**Researcher:** The starting design is a 63-residue minibinder against a cyclic nucleotide-binding domain-containing protein from Chloroflexota.

Target: MLNLSQTTAVIQSIPWFLDLSHESMTRLAAIAEMVSLEPGVTIFHEGDQHPHLYLIFEGKVRLESFVPGRGSLPFSIAEAFDVVGWSSLTPVVRQMTCTAIVESSSKMLKFSAQSLMACCESDCFLGFVIMRRLANIVASRLLTHRLQLLEIISCHK

Starting design: MRFLREFLEALRNGDYREARRVYARALIELVRSMDDDDDDDDDFSALRAEIRVMFRILVRYER

The predicted pose of the binder on its target:
Amino acid sequence: MLNLSQTTAVIQSIPWFLDLSHESMTRLAAIAEMVSLEPGVTIFHEGDQHPHLYLIFEGKVRLESFVPGRGSLPFSIAEAFDVVGWSSLTPVVRQMTCTAIVESSSKMLKFSAQSLMACCESDCFLGFVIMRRLANIVASRLLTHRLQLLEIISCHK
Amino acid sequence: MRFLREFLEALRNGDYREARRVYARALIELVRSMDDDDDDDDDFSALRAEIRVMFRILVRYER
């Protein structure tokens, strides 16, 4: 496991956190945990109220969704600098929106959603930076899925 | 060094996901070298320099 100094060094090297003060980065590092996950591990299932989110540094995570009549099907691969479990931070979408399965040996920063929200609430600028990143993740997912849907529709004539 | 070269090649090819993968590998190596007391200070300094250059480039794409 990483000590606080190592975790702080990782946090300092993430482009999203460029604007954070050293104190804010240290607070964030104090609630982060580097975890190693082996292939085949299910991190969470679609529908879970999973209380953690993960920032990937190494490995690939297969994302699957249930399709009526077809079962659980893969639709995306999360990899370096992708986040899985982001809905742990969104009260309106309280459930995991997909199943996440480790596809290759992975290293990730793990955050408790409760601890991260407490940090965001006590350090408003940190909260802004975190929520700005979350908004970018959600917007990117929305755009990607909308384009995929349009592609399917255009092929169904 | 090796990471920066791979990183810049990925960017030249327009492969931003590969560039991110290279950067992430460099960060893992940095952490490993911090954990190992017998690392050469010159190697550690070179790695940190590579990471700083890649970081500066990535900030332009992540903003």
């Amino acid at each position: 496991m990483l000590n606080l100094s190592q975790t702080t060094a990782v946090i300092q090297s993430i482009p999203w956190f460029l604007d954070l003060s050293h104190e804010s980065m240290t607070r964030l590092a104090a609630i982060a945990e580097m975890v190693s996950l082996e292939p085949g591990v299910t991190i969470f299932h679609e529908g879970d109220q999973h209380p953690h989110l993960y920032l990937i540094f190494e490995g690939k995570v297969r994302l699957e969704s249930f399709v009526p009549g077809r079962g659980s099907l893969p639709f995306s691969i999360a990899e370096a600098f992708d986040v899985v479990g982001w809905s742990s931070l969104t009260p309106v979408v309280r459930q995991m929106t997909c199943t996440a399965i480790v596809e290759s040996s992975s290293k990730m920063l793990k955050f408790s959603a409760q601890s991260l929200m407490a940090c965001c609430e006590s350090d408003c600028f940190l909260g802004f930076v975190i929520m700005r990143r979350l908004a970018n993740i959600v917007a990117s997912r929305l755009l990607t899925h909308r384009l995929q849907l349009l592609e399917i529709i255009s092929c169904h004539k | 060094m090796r990471f920066l070269r791979e990183f810049l090649e990925a960017l030249r090819n327009g492969d931003y996901r590969e560039a991110r993968r290279v950067y992430a590998r460099a960060l893992i190596e940095l952490v490993r070298s911090m954990d190992d007391d017998d690392d050469d200070d010159d190697d550690f300094s070179a790695l940190r320099a590579e990471i700083r250059v890649m970081f500066r480039i990535l900030v332009r794409y992540e903003r």

How does the binder sit?

**Modeller:** Every structure and binding outcome here is a computational prediction, not a measurement. The binder uses its second and third helices. On helix 2, Tyr23, Ala24, Leu27 and Ile28 cover a patch around the target's Phe57 and Phe81, and Tyr23 hydrogen-bonds to the backbone of target Ser13. At one end, the binder's Arg17 and Arg21 form salt bridges with target Glu79; at the other, its Val31 and Met34 meet target Gln6. Helix 3 sets Phe55, Leu58, Val59 and Glu62 around the target's Pro15, which lies in a loop.

**Researcher:** The first step mutates the binder's tail with Glu62→Gly and Arg63→Ile. What happens?

**Modeller:** The pair is predicted to impair binding. Glu62 loses its packing on target Pro15 and its salt bridge to Arg133, while Arg63 loses its bridge to target Asp19. Neither replacement makes a lasting contact, and glycine may also loosen the helix end. The start remains the working design.

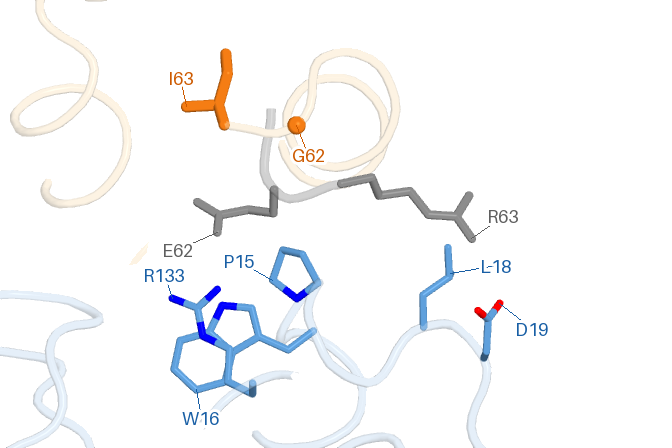
Glu62→Gly and Arg63→Ile near target Pro15, Asp19 and Arg133, with old side chains gray, new ones orange and target residues blue. Here and below, any dashes link polar atoms that lie close in one sampled model; the description keeps to bonds found in a majority of the models.

**Researcher:** What about Phe55→Tyr?

**Modeller:** It is predicted to be neutral and is not kept. Either ring rests on the target's Ser13, Pro15 and Leu18, so the hydroxyl seems to add little.

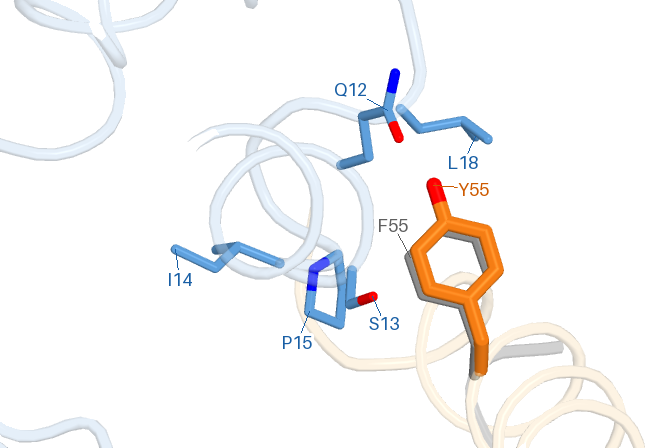
Phe55→Tyr beside target Ser13, Pro15 and Leu18.

**Researcher:** And Ile28→Leu, Val59→Ile and Arg63→Phe together?

**Modeller:** Predicted binding is about unchanged, so the working design stays. The two conservative mutations keep their partners, while Phe63 only grazes target Pro15. The salt bridges to target Asp19 and Arg133 vanish again, which suggests that their loss alone does not explain the first step.

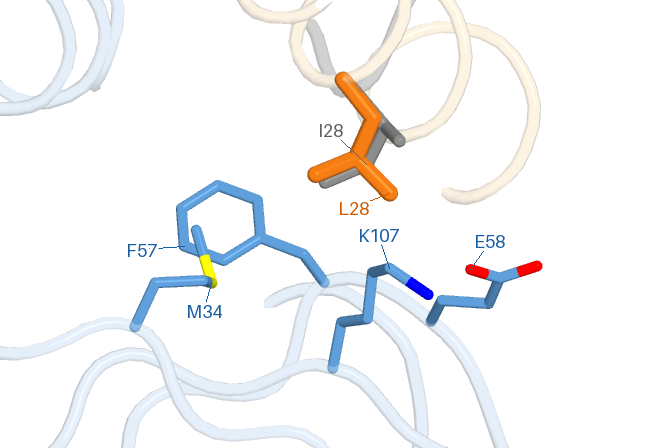
Ile28→Leu among target Phe57, Glu58 and Lys107.

**Researcher:** How do Leu27→Ala and Arg63→Glu fare?

**Modeller:** The variant is far less likely to bind, by the model, and has no reliable placement. Alanine probably cannot fill the space against target Ser13 and Phe57, and Glu63 could repel target Asp19. The two effects cannot be separated here.

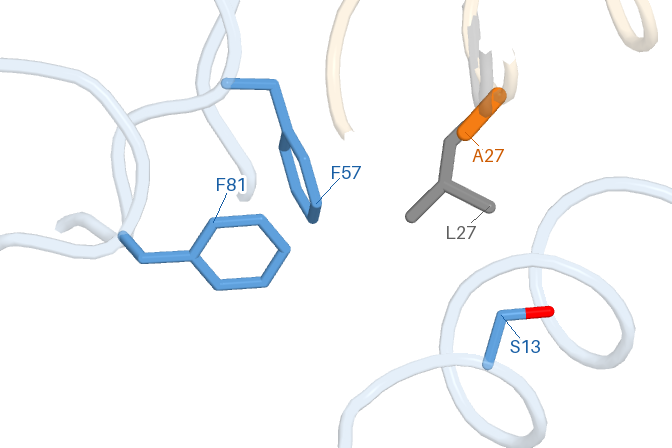
Leu27→Ala, overlaid on the earlier pose, with target Ser13, Phe57 and Phe81.

**Researcher:** What does Leu27→Ile do?

**Modeller:** It is predicted to improve binding, and it enters the working design. Ile27 keeps the contacts with target Ser13 and Phe57 and also reaches Val10. Isoleucine is the same size as leucine but branches nearer the backbone, so the gain probably comes from shape.

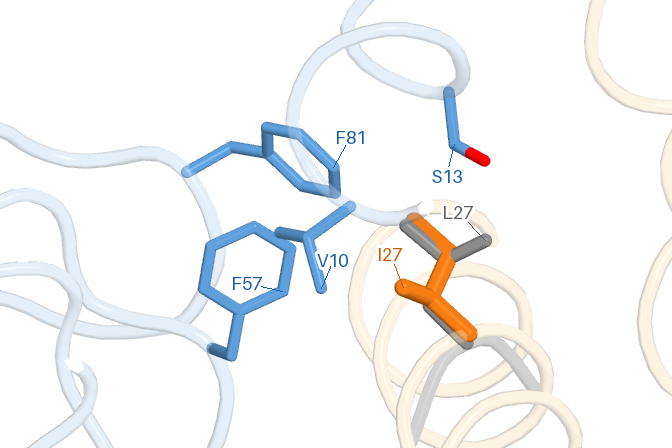
Leu27→Ile against target Val10, Ser13 and Phe57.

**Researcher:** Next come Tyr23→His, Ser45→Arg and Phe55→Tyr.

**Modeller:** Together they are predicted to be strongly deleterious. His23 keeps the hydrogen bond to target Ser13 but stops packing against it, and the binder's Val31 loses its backbone hydrogen bond to target Gln6. Tyr55 adds a contact with target Ile14, while position 45 has no steady partner before or after.

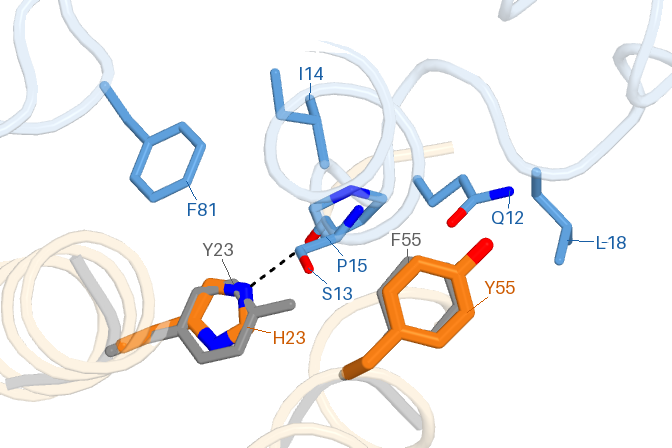
Tyr23→His and Phe55→Tyr around target Ser13, Ile14 and Phe81.

**Researcher:** What follows from Ala24→Leu with Ile28→Leu?

**Modeller:** These are predicted to impair binding greatly. Leu28 keeps the same partners, and Leu24 touches target Ala80 as well as Phe57 and Phe81. An extra contact need not help: leucine may be too bulky where the helix runs close to those rings.

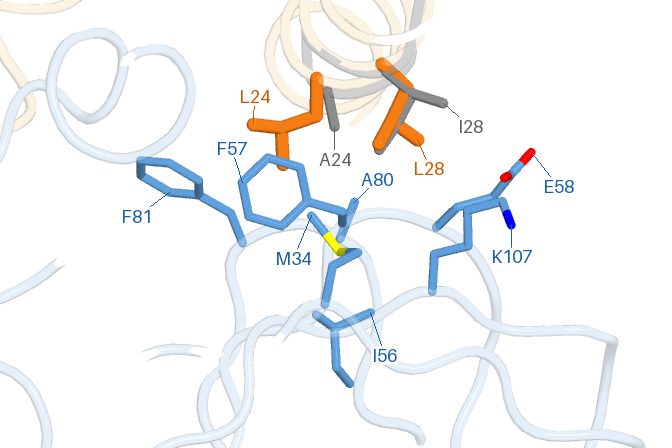
Ala24→Leu and Ile28→Leu facing target Phe57, Ala80, Phe81 and Lys107.

**Researcher:** And Tyr23→His with Phe55→Tyr, leaving Ser45 alone?

**Modeller:** Binding is again much less likely, by the model, so the drop does not require Arg45. His23 once more loses its packing on target Ser13, although Tyr55 gains target Ile14 and Ile28 gains target Met34. Since Phe55→Tyr alone is neutral in the starting design, the smaller, more polar histidine is the likelier cause.

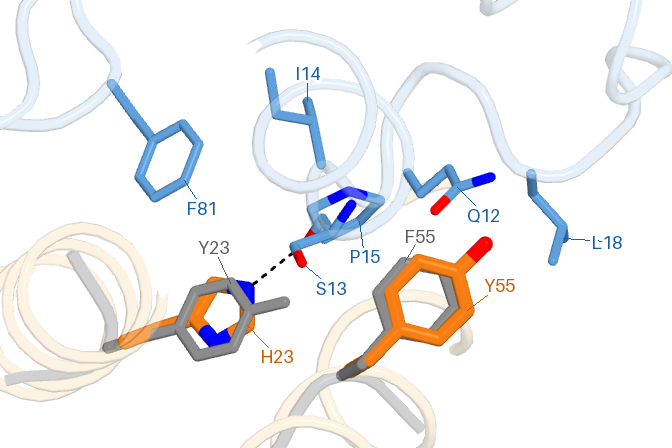
Tyr23→His and Phe55→Tyr with target Ser13, Pro15 and Phe81.

**Researcher:** What about Tyr23→Ser and Glu62→Asp?

**Modeller:** The predicted effect is severely deleterious. Ser23 loses the hydrogen bond and packing with target Ser13 and scarcely reaches Phe81. Asp62 forms a salt bridge with target Arg133, replacing the backbone hydrogen bond that Glu62 makes in the working design, but leaves target Pro15. That bridge apparently cannot offset the losses.

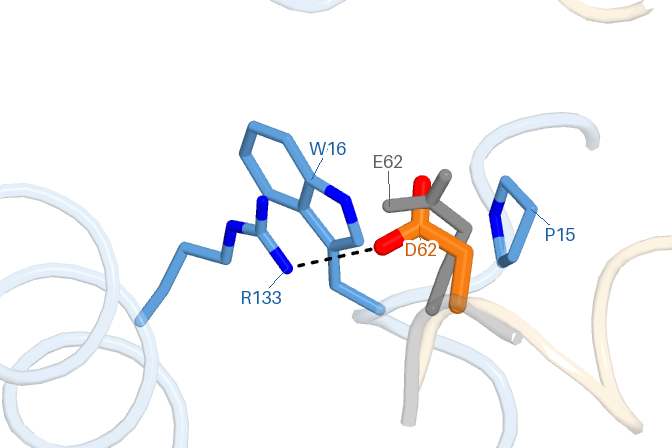
Glu62→Asp near target Pro15, Trp16 and Arg133.

**Researcher:** Now take Arg21→Asp, Val59→Ile and Glu62→Gln.

**Modeller:** This set is predicted to impair binding heavily. No dependable pose emerges, so only the old contacts offer clues. The binder's Arg21 pairs with target Glu79, and aspartate would turn that attraction into repulsion. The other mutations, both beside target Pro15, may contribute.

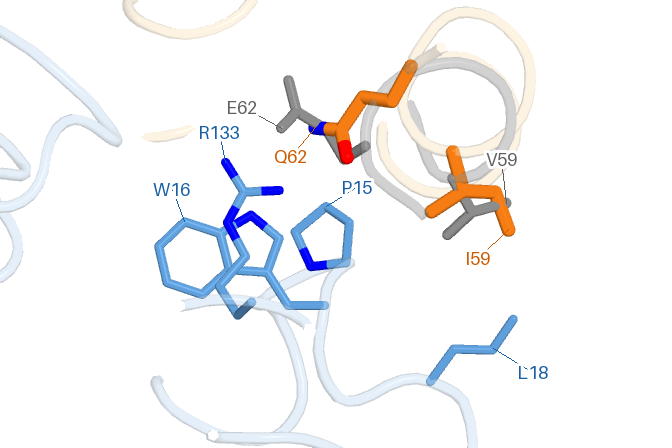
Val59→Ile and Glu62→Gln, overlaid on the earlier pose, with target Pro15, Leu18 and Arg133.

**Researcher:** What does Ala24→Leu do by itself?

**Modeller:** It makes the design far less likely to bind, by the model, which can no longer place it with confidence. This isolates the mutation and supports the idea that target Phe57 and Phe81 leave little room at the binder's position 24.

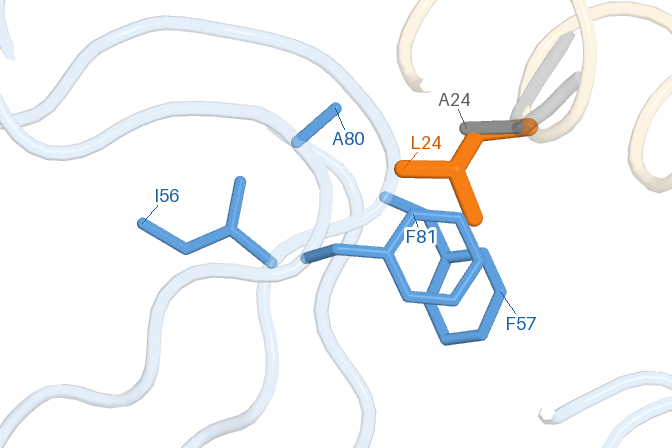
Ala24→Leu, overlaid on the earlier pose, with target Phe57, Ala80 and Phe81.

**Researcher:** And Phe55→Arg with Leu58→Glu?

**Modeller:** They are predicted to be highly deleterious, leaving the binding mode uncertain. Both original side chains lie against target Pro15, and Phe55 also covers target Leu18. Burying charges on that nonpolar surface would probably cost them their hydration for little return.

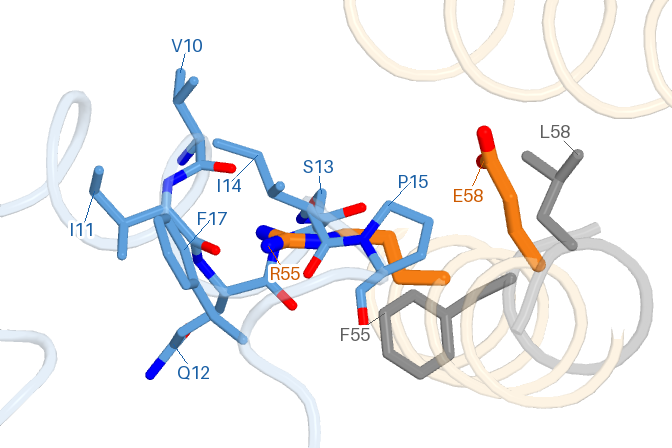
Phe55→Arg and Leu58→Glu, overlaid on the earlier pose, with target Ser13, Ile14 and Pro15.

**Researcher:** How does Val59→Tyr fare?

**Modeller:** The model makes it less likely to bind. Tyr59 keeps target Leu18 but loses Pro15. Elsewhere the binder's Tyr23, Ile28 and Leu58 lose packing on target Ser13, Glu58 and Pro15, respectively, while its Met34 gains target Ser5. The large ring seems to shift the whole interface.

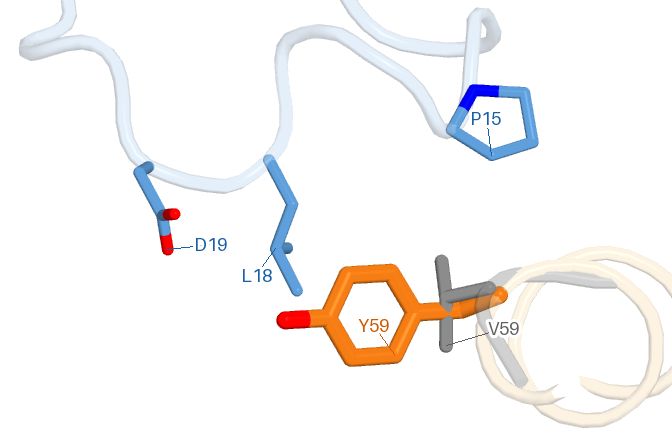
Val59→Tyr beside target Pro15, Leu18 and Asp19.

**Researcher:** What about Ala24→Gly, Leu30→Gln and Phe55→Tyr?

**Modeller:** The combination is predicted to be neutral and is not carried forward. Gly24 only brushes target Phe57 and Phe81, Gln30 skims target Ala9 and Ser13, and Tyr55 keeps the same partners. Other contacts along helix 2 come and go, perhaps cancelling out.

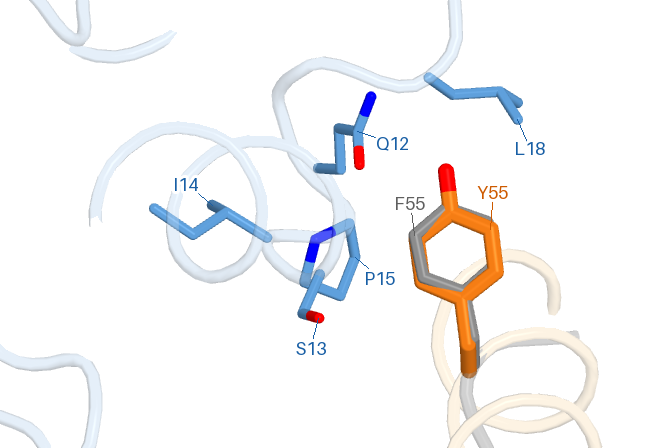
Phe55→Tyr with target Ser13, Pro15 and Leu18.

**Researcher:** And the binder's Met34→Asn?

**Modeller:** That is predicted to impair binding sharply, with no trustworthy pose. Methionine lies against Gln6 and Ala9 near the target's N-terminus. Asparagine is shorter, more polar and less suited to a helix, so it may weaken both that packing and the end of helix 2.

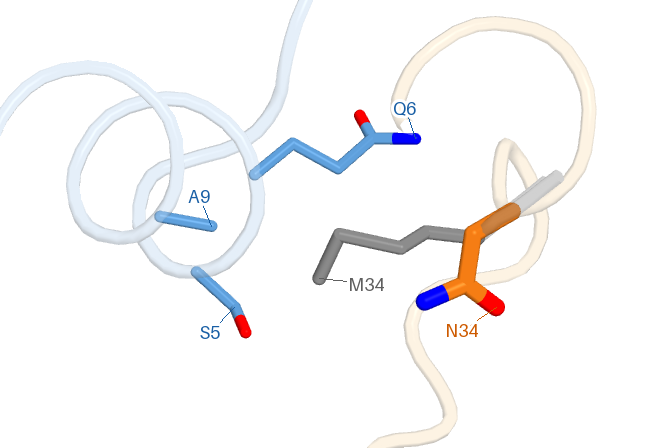
Binder Met34→Asn near target Ser5, Gln6 and Ala9.

**Researcher:** What follows from Ala24→Gly, Asp39→Glu and Leu58→Met?

**Modeller:** They are predicted to be beneficial, and all three join Ile27 in the working design. Met58 keeps target Pro15 and also reaches Phe81. Gly24 makes only glancing contact, and Glu39 has no steady partner. The binder's Ile27 now meets target Phe81 too, while its Arg20 hydrogen-bonds to that residue's backbone and pairs with target Asp82. Some contacts go, including Tyr23's packing on target Ser13. A closer fit around Phe81 may explain the gain, but no single mutation can take the credit.

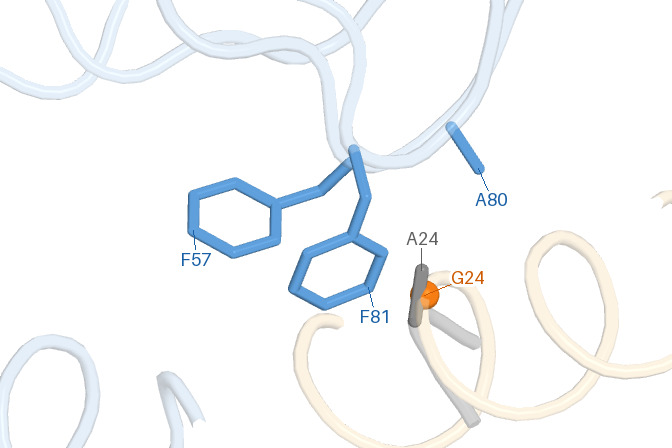
Ala24→Gly opposite target Phe57, Ala80 and Phe81.

**Researcher:** Next come Tyr23→Phe, Ile28→Asp and Met58→Gln.

**Modeller:** This variant is much less likely to bind, by the model, and its position is unresolved. Phenylalanine lacks the hydroxyl for bonding to target Ser13, aspartate puts a charge where Ile28 meets target Met34 and Phe57, and glutamine brings a polar group toward target Pro15 and Phe81. Any of these could matter.

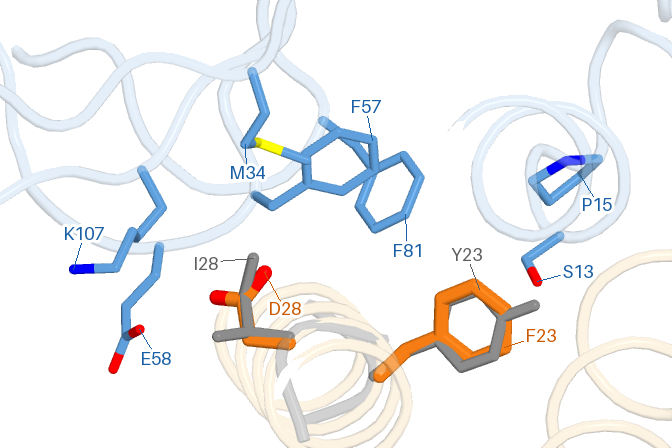
Tyr23→Phe and Ile28→Asp, overlaid on the earlier pose, with target Ser13, Phe57, Phe81 and Lys107.

**Researcher:** How do Asp35→Glu and Asp37→Gly fare?

**Modeller:** The pair is predicted to improve binding, and both are kept. The binder's position 35 trades a hydrogen bond to target Gln6 for packing on target Leu2. Gln6 bonds instead with the binder's Glu39 and the backbone of its Met34, which also gains target Leu2. Contacts with the target's Ala9, Val10 and Met34 are lost from binder positions 34, 27 and 28. Gly37 has no steady partner, but its flexibility may help the loop rearrange.

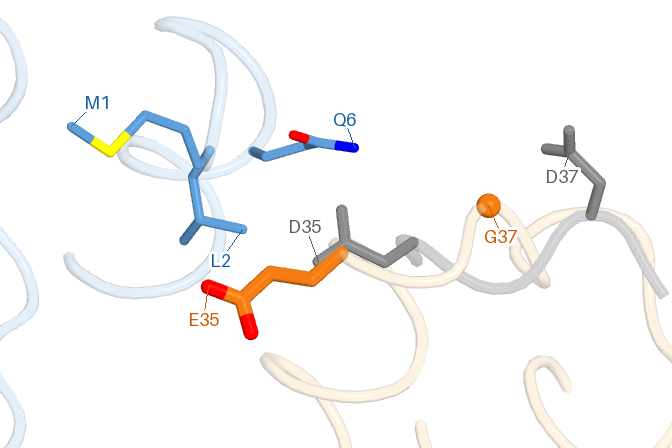
Asp35→Glu and Asp37→Gly near target Met1, Leu2 and Gln6.

**Researcher:** And Arg20→Tyr, Tyr23→His and Phe55→Leu?

**Modeller:** These are predicted to be deleterious and are dropped. Tyr20 still rests on target Phe81 but loses arginine's salt bridge to Asp82 and its hydrogen bonds to the target backbone at Ala80 and Phe81. His23 gives up target Pro15, Leu55 gives up target Leu18, and the binder's Glu62 disengages. The cost may be spread over both helices.

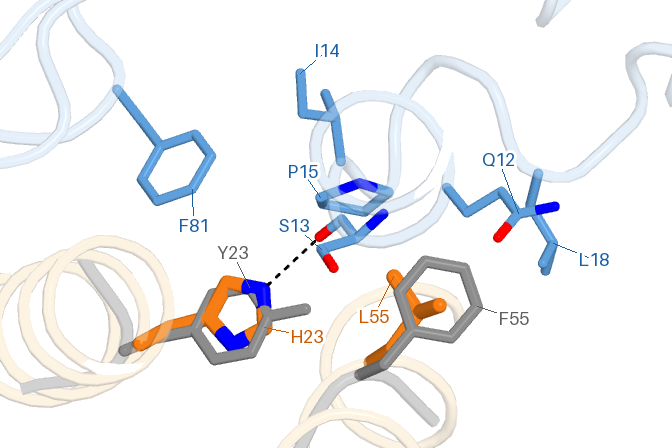
Tyr23→His and Phe55→Leu with target Ser13, Pro15, Leu18 and Phe81.

**Researcher:** Which design comes out best overall?

**Modeller:** The one carrying Ala24→Gly, Leu27→Ile, Asp35→Glu, Asp37→Gly, Asp39→Glu and Leu58→Met. By the model, it is far more likely to bind than the start, and its interface is confidently predicted.

Final design: MRFLREFLEALRNGDYREARRVYGRAIIELVRSMEDGDEDDDDFSALRAEIRVMFRIMVRYER

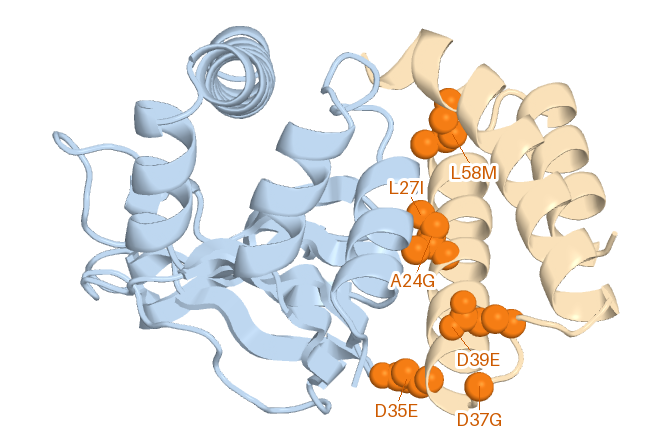
The whole final complex, with the target pale blue, the binder pale orange and side chains that differ from the start as orange spheres.

**Researcher:** So what does this target want from a binder?

**Modeller:** The predictions favor a closely fitted nonpolar face over the target's Phe57, Phe81, Pro15 and Leu18. On binder helix 2, that means tyrosine at 23 for both packing and a hydrogen bond, glycine or alanine at 24, isoleucine at 27, a branched hydrophobic residue at 28 and methionine at 34. On helix 3, they favor an aromatic ring at 55, methionine or leucine at 58 and a compact hydrophobic residue at 59.

At the edges, they favor arginines at binder positions 20 and 21, facing target Asp82 and Glu79, and the combination of Glu35, Gly37 and Glu39 near the target's N-terminus. Many of these preferences rest on grouped mutations, so they are less certain individually.

The clearest things to avoid, each predicted to impair binding on its own, are leucine at 24, asparagine at 34 and tyrosine at 59. Grouped mutations also argue against shrinking 23 or 27, reversing the charge at 21, and putting charges at 28, 55 or 58.